A leucine on an exposed strand sits in the middle of this site on the antitoxin HicB from Rothia, with acidic residues to one side and a largely nonpolar helix face to the other. The binder is an antibody Fv. Structures and outcomes alike are computed, so every statement about binding is a prediction from a modelled interface, not a measurement.

Target sequence: MSIPREKLYTYRVEWSEEDQEFVGTVAEFPSLSCLADSSLDALSGIQQVVLQAIDILEEEGKPVPEP

Starting design: VH: QVQLVQSGAEVKKPGASVKVSCKAFGYTFTSAKIHWVRQAPGQGLEWVGWIKPSSGYTKYAQKFQGRVTMTRDTSISTAYMELSRLRSDDTAVYYCARFPKPTAILALDVWGQGTMVTVSS VL: DIQMTQSPSSVSASVGDRVTIACRASQDIGGRLNWYQQRPGKAPQLLIYAAEFLLSGVPSRFSGSGSGTDFTLTINSLQPEDFATYYCQQHYSSPLTFGGGTKLEIK

Predicted structure:
């Protein structure tokens, strides 16, 4: 019942040779990503990025993607 | 306050080298890459490369490969870009810019003030 | 390399006007597109990241949109301080590339 909304999206973490970092991405927000030195930090990071983006979209009265 | 402060303007002759510094303030220097971007007078922005301060890893634009070296000194939170075998068409303002971590913002969010490098005979 | 083509290269407009700047990528870059403002004699400053998200502190009269290959920056109700050159920039792949810039002049 109380699973935070940002945890319901579809996340992916992979290594980027280009960036020399782990990259967190989210299917529902294709323009967003997060870079980190570890897979765990990349996942935590992209979830925080999504939370921030939701706040911005809601403040502007724009639709938020459904999980 | 997050800030990048660069070294002062340089005048060089063709064939010389220049080393520009970029000192970081207000954040953990090793938490973000430093990118270098240049702008010739009246022209647009051109990416030179980046350095990852935590590891010293670098990536350079192919155009500069073999002439540019990017380094850093983590003890003084400073990144460096050295460009060798200077030509007149290397005359430009050289900017450093931060790529923050942990980041949603895959962008150059903080820029140094720029360092003018003039190459003339 | 991914080419970024901006149009127009310059535009003259009056205070209060709505201005739209276009940026086109030579291949699909998703939404990995940033917009920067550069005032004369100053370093560029980030305005918009991920095609549409305003950086904190950027006035709401700025907006960005697009995905894939076609992107726009819109300034509603142009102000005197908006006189600058605007650059788009992709970070989809190396090398990072910028558009050629759009110089905004106020009549």
């Amino acid at each position: 019942m109380s699973i935070p909304r940002e945890k319901l999206y579809t996340y992916r973490v992979e290594w980027s040779e280009e960036d020399q970092e782990f990259v967190g991405t989210v299917a529902e927000f294709p323009s967003l990503s997060c870079l980190a030195d570890s897979s765990l930090d990349a996942l935590s990071g992209i979830q925080q990025v999504v939370l921030q983006a939701i706040d911005i979209l809601e403040e502007e009265g724009k639709p938020v993607p459904e999980p | 306050q997050v800030q990048l402060v660069q070294s002062g303007a340089e005048v060089k002759k063709p064939g010389a080298s220049v080393k520009v510094s970029c000192k970081a303030f207000g954040y953990t220097f090793t938490s973000a890459k430093i990118h270098w971007v240049r702008q010739a007078p009246g022209q647009g922005l051109e990416w030179v490369g980046w350095i990852k301060p935590s590891s010293g890893y670098t990536k350079y634009a192919q155009k500069f490969q073999g002439r540019v070296t990017m380094t850093r000194d983590t003890s003084i939170s400073t990144a460096y870009m050295e460009l060798s075998r200077l030509r007149s068409d290397d005359t430009a303002v050289y900017y450093c810019a931060r790529f923050p971590k942990p980041t949603a913002i895959l962008a150059l969010d903080v820029w140094g003030q720029g360092t003018m490098v003039t190459v003339s005979s | 390399d991914i080419q970024m083509t901006q149009s127009p290269s310059s535009v003259s407009a009056s205070v209060g006007d709505r201005v739209t700047i276009a940026c086109r990528a030579s291949q699909d870059i998703g939404g990995r597109l940033n917009w920067y403002q550069q005032r004369p004699g100053k370093a560029p400053q980030l305005l918009i990241y991920a095609a549409e998200f305003l950086l904190s502190g950027v006035p709401s009269r700025f907006s960005g949109s697009g995905s894939g290959t076609d992107f726009t920056l819109t300034i509603n109700s142009l102000q005197p301080e908006d006189f600058a050159t605007y650059y788009c920039q992709q970070h989809y792949s190396s090398p990072l590339t910028f558009g050629g810039g759009t110089k905004l002049e106020i009549k």

Numbering is sequential along each chain, and residues with no heavy-chain or light-chain label belong to the target. That leucine is L35, and at the start heavy-chain F99 and L106 rest against it. Heavy-chain K33, K52, K59 and K101 form salt bridges among E18, E21 and D37, while heavy-chain A104 and light-chain F53 lean on the helix.

The first variant pairs heavy-chain Y57->I in CDR-H2 with light-chain S93->D in CDR-L3: probably a neutral change in predicted binding. The tyrosine lies against Q20, which the shorter isoleucine only grazes, and the aspartate puts a negative charge beside E18. Neither looks helpful, yet the pair is tolerated. The starting design remains the running best.

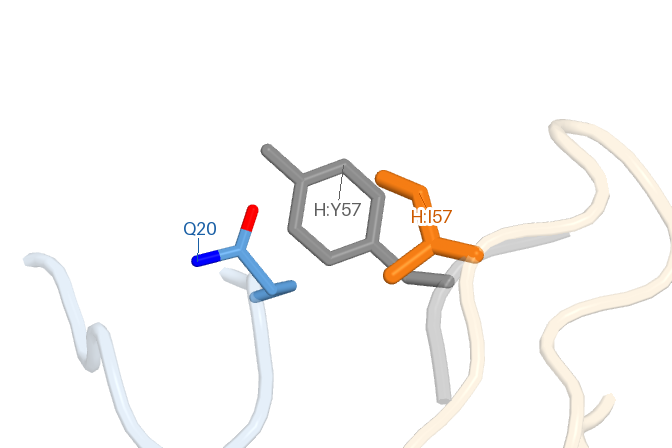
Heavy-chain Y57->I beside Q20, with the old side chain gray, the new one orange and the target's residues blue. These views use one predicted model apiece and draw its polar contacts as dashes; the text counts only contacts that most of the models share.

Carrying heavy-chain K52->R and F99->Y, the modelled complex appears less stable than the running best. The lysine hydrogen-bonds to the Q20 backbone and pairs with D37, while the phenylalanine covers L35. The variant cannot be placed reliably on the target, so its contacts cannot tell us which edit is responsible. Neither is kept.

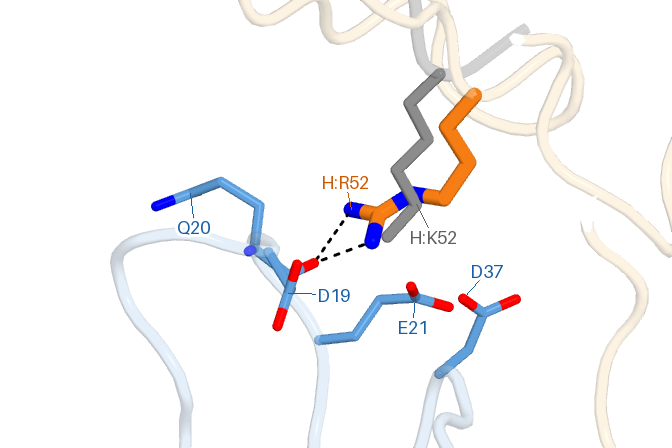
Heavy-chain K52->R with target D19, Q20, E21 and D37.

With heavy-chain K52->H alone, the predicted complex seems more loosely bound. Again there is no trustworthy pose, but this time the loss belongs to one position. Histidine is shorter than lysine and mostly uncharged, so it probably cannot serve both the Q20 backbone and D37. The lysine stays.

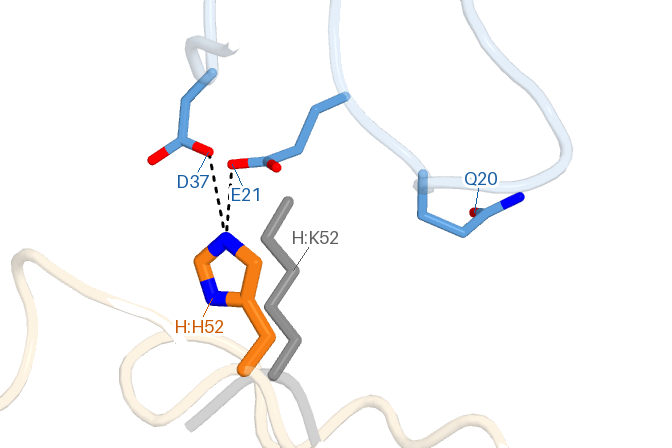
Heavy-chain K52->H with target Q20, E21 and D37.

Next, heavy-chain F99->Y comes with light-chain L55->Q: probably neutral for computed binding. The tyrosine only brushes L35, and the light-chain position has no lasting contact either way. Heavy-chain T103 picks up Q48 as heavy-chain A104 leaves V49. Neither edit is retained, but tolerance of the tyrosine here suggests that heavy-chain K52->R was the costly half of the earlier pair.

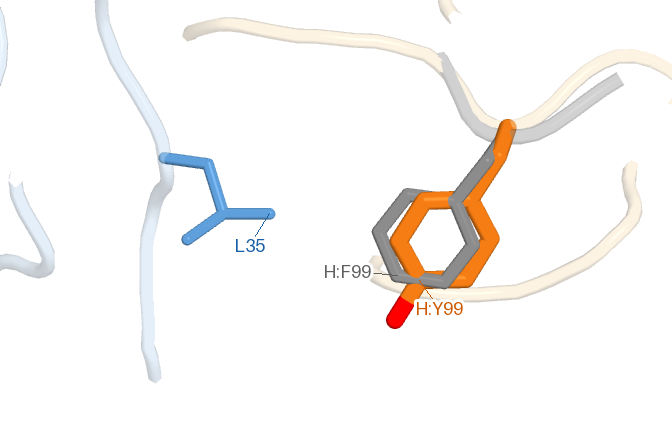
Heavy-chain F99->Y next to target L35.

Carrying light-chain G31->Y and S94->R, the modelled complex appears as stable as the running best. The tyrosine settles onto P30 and S31, and the arginine preserves the backbone hydrogen bond to E18 while adding a salt bridge to D19. Light-chain E52 also gains a hydrogen bond to target S31. These additions bring no clear benefit, perhaps because ordering and desolvating large side chains offsets them, and the running best is unchanged.

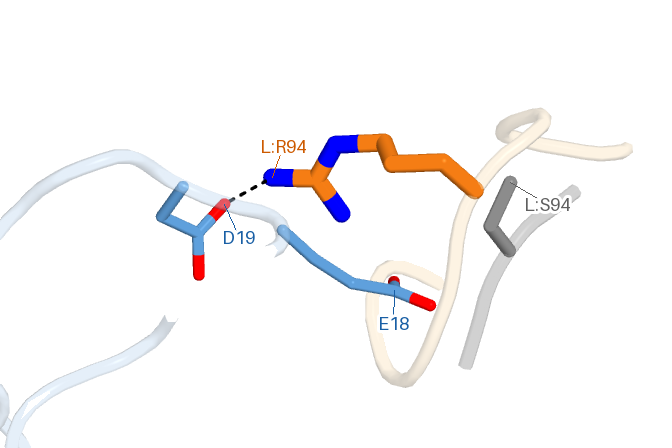
Light-chain S94->R beside target E18 and D19.

With heavy-chain L106->H, the predicted complex seems just as tightly bound. Leucine lies against S33 and L35 from CDR-H3. Histidine keeps that packing, extends it to C34, and hydrogen-bonds to the S33 side chain and the backbones of S33 and C34. The new bonds may simply repay those given up to water. Leucine is retained.

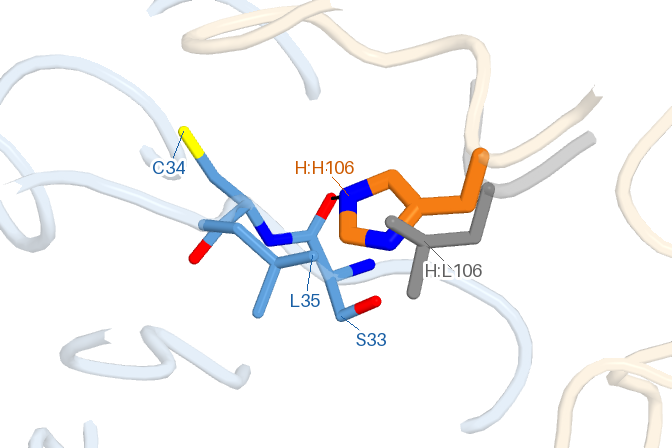
Heavy-chain L106->H with target S33, C34 and L35.

In and beside CDR-L2 come light-chain Y49->N and E52->R: probably no change in predicted affinity. Neither tyrosine nor asparagine holds a steady contact from that framework position. The glutamate only skims L57, and its replacement brings a positive charge near K62. There seems little to lose here and no new partner is found, so both edits are left behind.

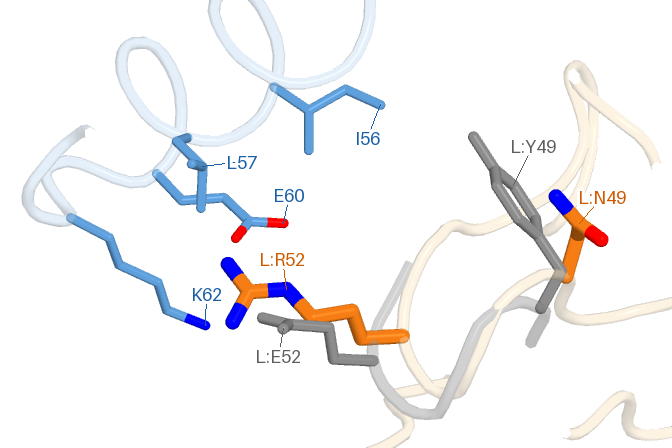
Light-chain E52->R and Y49->N with target I56, L57, E60 and K62.

Carrying heavy-chain K33->R and P102->R, the modelled complex appears more stable than the running best. In CDR-H1, arginine trades the lysine's E21 salt bridge and D19 backbone hydrogen bond for a salt bridge to D19. In CDR-H3, the proline hardly reaches C34 and L35, whereas arginine makes a main-chain hydrogen bond with L35 and lies against D41, forming a salt bridge. Proline has no amide hydrogen and restricts the backbone, so removing it plausibly lets the loop pair with the strand. The two contributions are not separated, and both edits enter the running best.

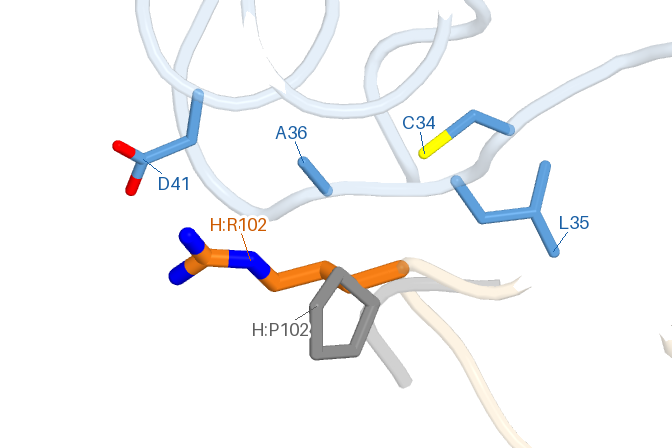
Heavy-chain P102->R with target C34, L35, A36 and D41.

With light-chain R32->K and P95->S, the predicted complex seems more tightly bound. The CDR-L1 arginine hovers near T25, S31 and S33, while lysine makes a definite hydrogen bond to S33. The new serine scarcely meets E18, but its neighbours engage: light-chain S93 gains a hydrogen bond to E18, and light-chain S94 gains one to the E18 backbone. Heavy-chain R33 also finds the D19 backbone. Losing the proline may let CDR-L3 settle, although either edit could account for the gain. Both are carried forward.

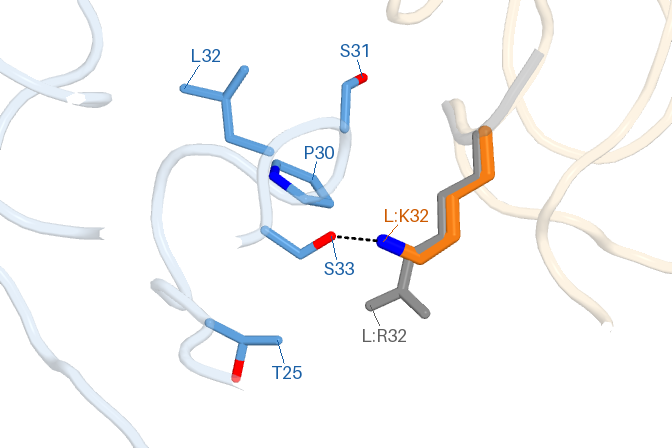
Light-chain R32->K with target T25, P30, S31, L32 and S33.

Within CDR-L1, light-chain G30->S is made alone: probably a better binder, by prediction. Glycine has no steady contact, and serine only grazes P30 and S31, but light-chain K32 now hydrogen-bonds to the P30 backbone. The effect is likely indirect, since serine allows fewer backbone conformations than glycine and may steady the loop that presents the lysine. This becomes the running best.

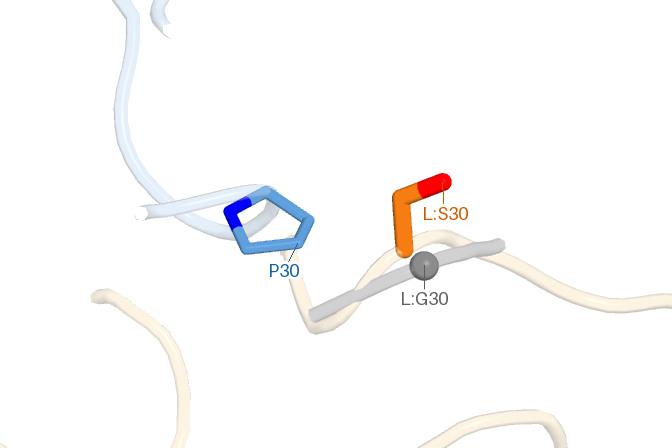
Light-chain G30->S near target P30.

Carrying heavy-chain T103->L and light-chain S94->N, the modelled complex appears far less stable than the running best. The serine holds E18 through both its backbone and its hydroxyl. Asparagine keeps the bond to the E18 backbone and adds one to D19, but the other bonds to E18 go, as does that from light-chain S93. In CDR-H3, leucine replaces a lightly touching threonine and presses on Q48, while heavy-chain A104 leaves V49. Heavy-chain W50 also loses D19, and new packing elsewhere on E21 and I56 does not compensate. The disrupted E18 network is a plausible cause, though the leucine may share the blame. Both are dropped.

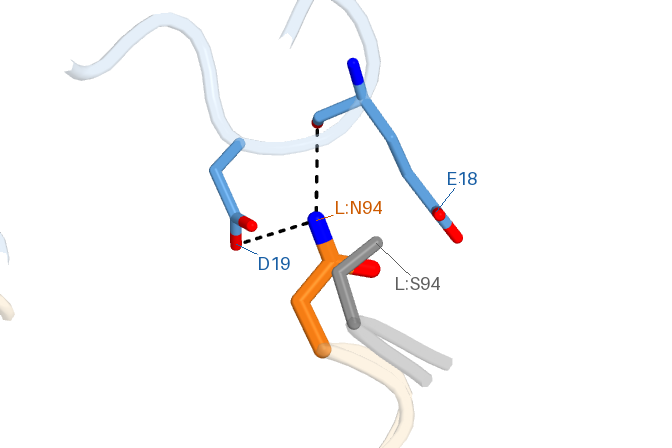
Light-chain S94->N beside target E18 and D19.

With heavy-chain R33->Y and Y57->W, the predicted complex seems more loosely bound. The new tyrosine keeps the hydrogen bond to the D19 backbone and gains packing and a hydrogen bond at E21, but it cannot replace the D19 salt bridge. Tryptophan rests on Q20 much as its predecessor does, and heavy-chain W50 slips off D19. Removing a positive charge from so acidic a patch may be the cost, though the bulkier ring is not excluded. The running best stands.

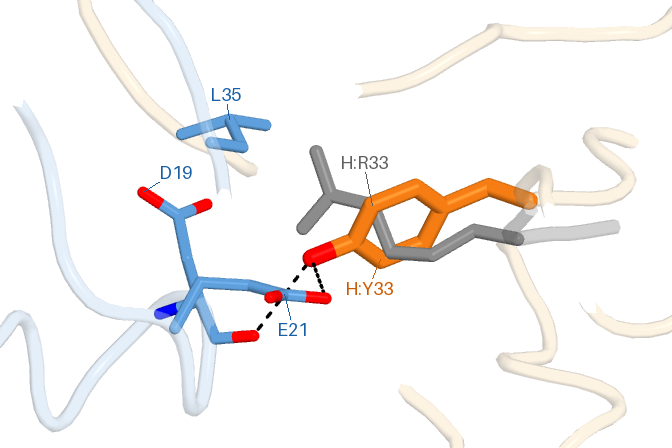
Heavy-chain R33->Y with target D19, E21 and L35.

Back in CDR-H3, heavy-chain L106->R: probably a worse binder in the model. Arginine still lies against S33 and L35 but finds no salt bridge. The main-chain hydrogen bond with L35 moves from heavy-chain R102 to heavy-chain K101, suggesting that the loop shifts along the strand. Since histidine was tolerated in the earlier background, length or charge is a likelier problem than polarity itself. Leucine stays.

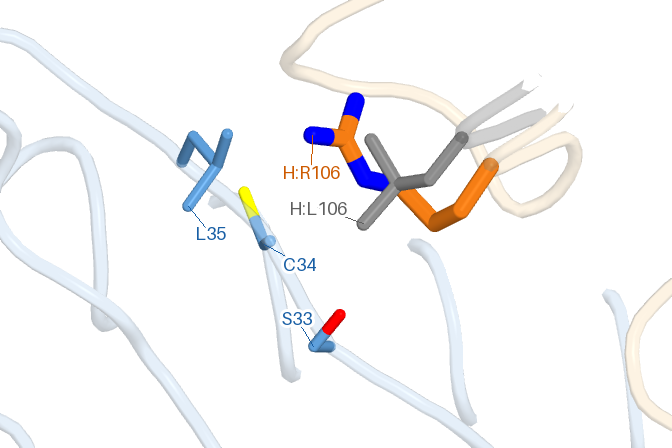
Heavy-chain L106->R with target S33, C34 and L35.

Carrying heavy-chain R102->L and A104->N, the computed complex appears less stable than the running best. Leucine preserves the main-chain bond with L35 and still touches D41, but gives up the salt bridge and the packing on A36. Asparagine meets V49 as alanine does, now setting a larger, polar group against a nonpolar side chain. Either change could be costly, and neither is kept.

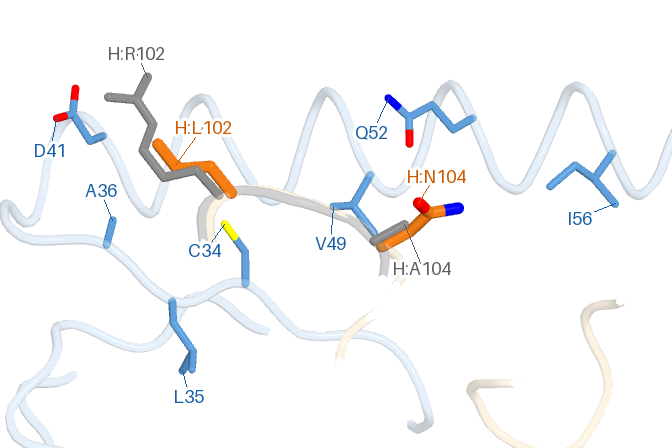
Heavy-chain R102->L and A104->N with target residues including L35, A36, D41 and V49.

With heavy-chain W50->E, the predicted complex seems more loosely bound. The indole in CDR-H2 lies against D19, whereas glutamate makes no lasting contact. Heavy-chain R33 switches from D19 to E21, and light-chain S94 loses its bond to the E18 backbone as heavy-chain Y57 gains one. Replacing a broad ring with a negative charge probably unsettles the target's acidic loop, and the tryptophan is retained.

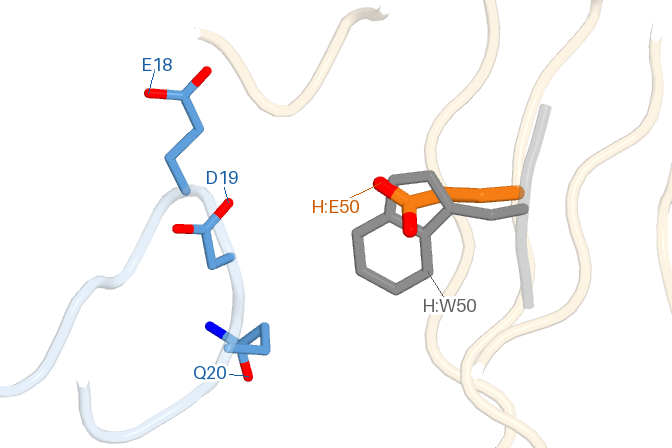
Heavy-chain W50->E with target E18, D19 and Q20.

A charge reversal follows, heavy-chain R102->D: probably a neutral change in predicted binding. The contacts with A36 and D41 disappear, as does the salt bridge from heavy-chain K52 to D37, yet the main-chain bond with L35 survives. The contacts do not explain why so much loss is tolerated. The result suggests that the backbone matters more than the side chain here, and casts suspicion on heavy-chain A104->N in the earlier pair. Arginine remains in the running best.

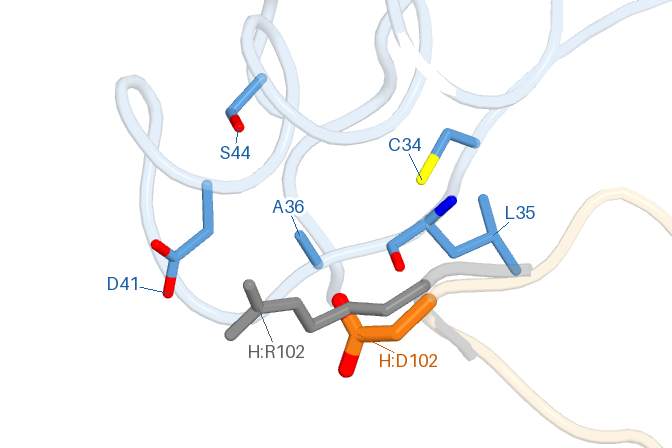
Heavy-chain R102->D with target C34, L35, A36, D41 and S44.

Carrying heavy-chain R102->G and light-chain H91->S, the modelled complex appears less stable than the running best. Glycine also keeps the L35 main-chain bond and loses A36 and D41, while heavy-chain F99 regains L35 and light-chain K32 regains S33. Given the aspartate result, the missing salt bridge is an unconvincing explanation. Glycine may make the loop too flexible, or the light-chain histidine may support the binding loops from within, although neither it nor the serine steadily touches the target. Neither edit is adopted.

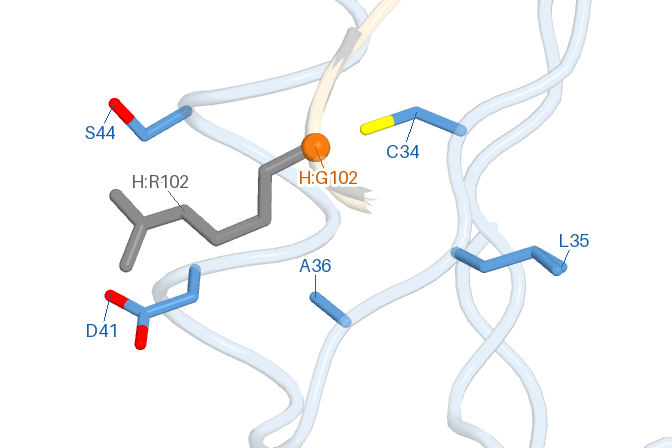
Heavy-chain R102->G with target C34, L35, A36, D41 and S44.

The best design overall combines heavy-chain K33->R and P102->R with light-chain G30->S, R32->K and P95->S. It is predicted to bind far better than the start, and its interface is modelled with confidence.

Final design: VH: QVQLVQSGAEVKKPGASVKVSCKAFGYTFTSARIHWVRQAPGQGLEWVGWIKPSSGYTKYAQKFQGRVTMTRDTSISTAYMELSRLRSDDTAVYYCARFPKRTAILALDVWGQGTMVTVSS VL: DIQMTQSPSSVSASVGDRVTIACRASQDISGKLNWYQQRPGKAPQLLIYAAEFLLSGVPSRFSGSGSGTDFTLTINSLQPEDFATYYCQQHYSSSLTFGGGTKLEIK

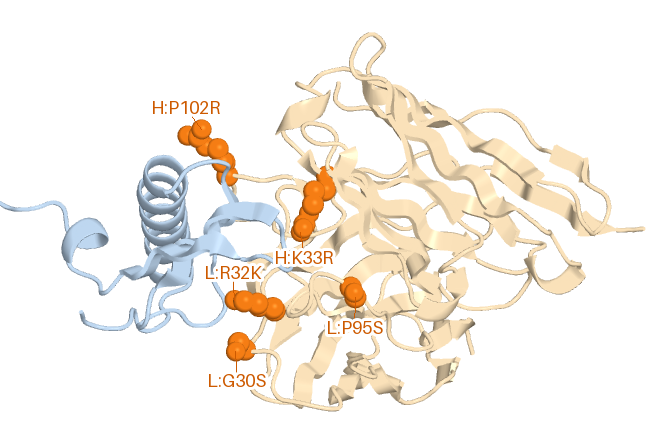
The whole final complex, with the target pale blue, the binder pale orange and the side chains that differ from the start as orange spheres.

Against this target, the predictions favor positive side chains facing E18, D19, E21 and D37, supplied by heavy-chain R33, K52, K59 and K101. Fit seems to matter alongside charge, with lysine preferred at heavy-chain 52. The acidic loop is also best served by tryptophan at heavy-chain 50 against D19 and by small hydroxyl side chains at light-chain 93 and 94 around E18.

Along the strand, they favor a residue at heavy-chain 102 whose backbone can pair with L35. Arginine and aspartate both serve, while proline, glycine and leucine appear only in lower-ranked designs that also differ elsewhere. Heavy-chain 106 suits leucine or histidine over S33 and L35, and the helix is met by nonpolar heavy-chain A104 and light-chain F53. Serine at light-chain 30 seems to help light-chain K32 reach the P30 backbone, and serine at light-chain 95 may similarly help its neighbours.

The predictions argue against an acid at heavy-chain 50, histidine at heavy-chain 52 and arginine at heavy-chain 106. Less certainly, because the edits came in pairs, they discourage removing the charge at heavy-chain 33, enlarging heavy-chain 103 or 104, and disturbing the light-chain hydrogen bonds to E18.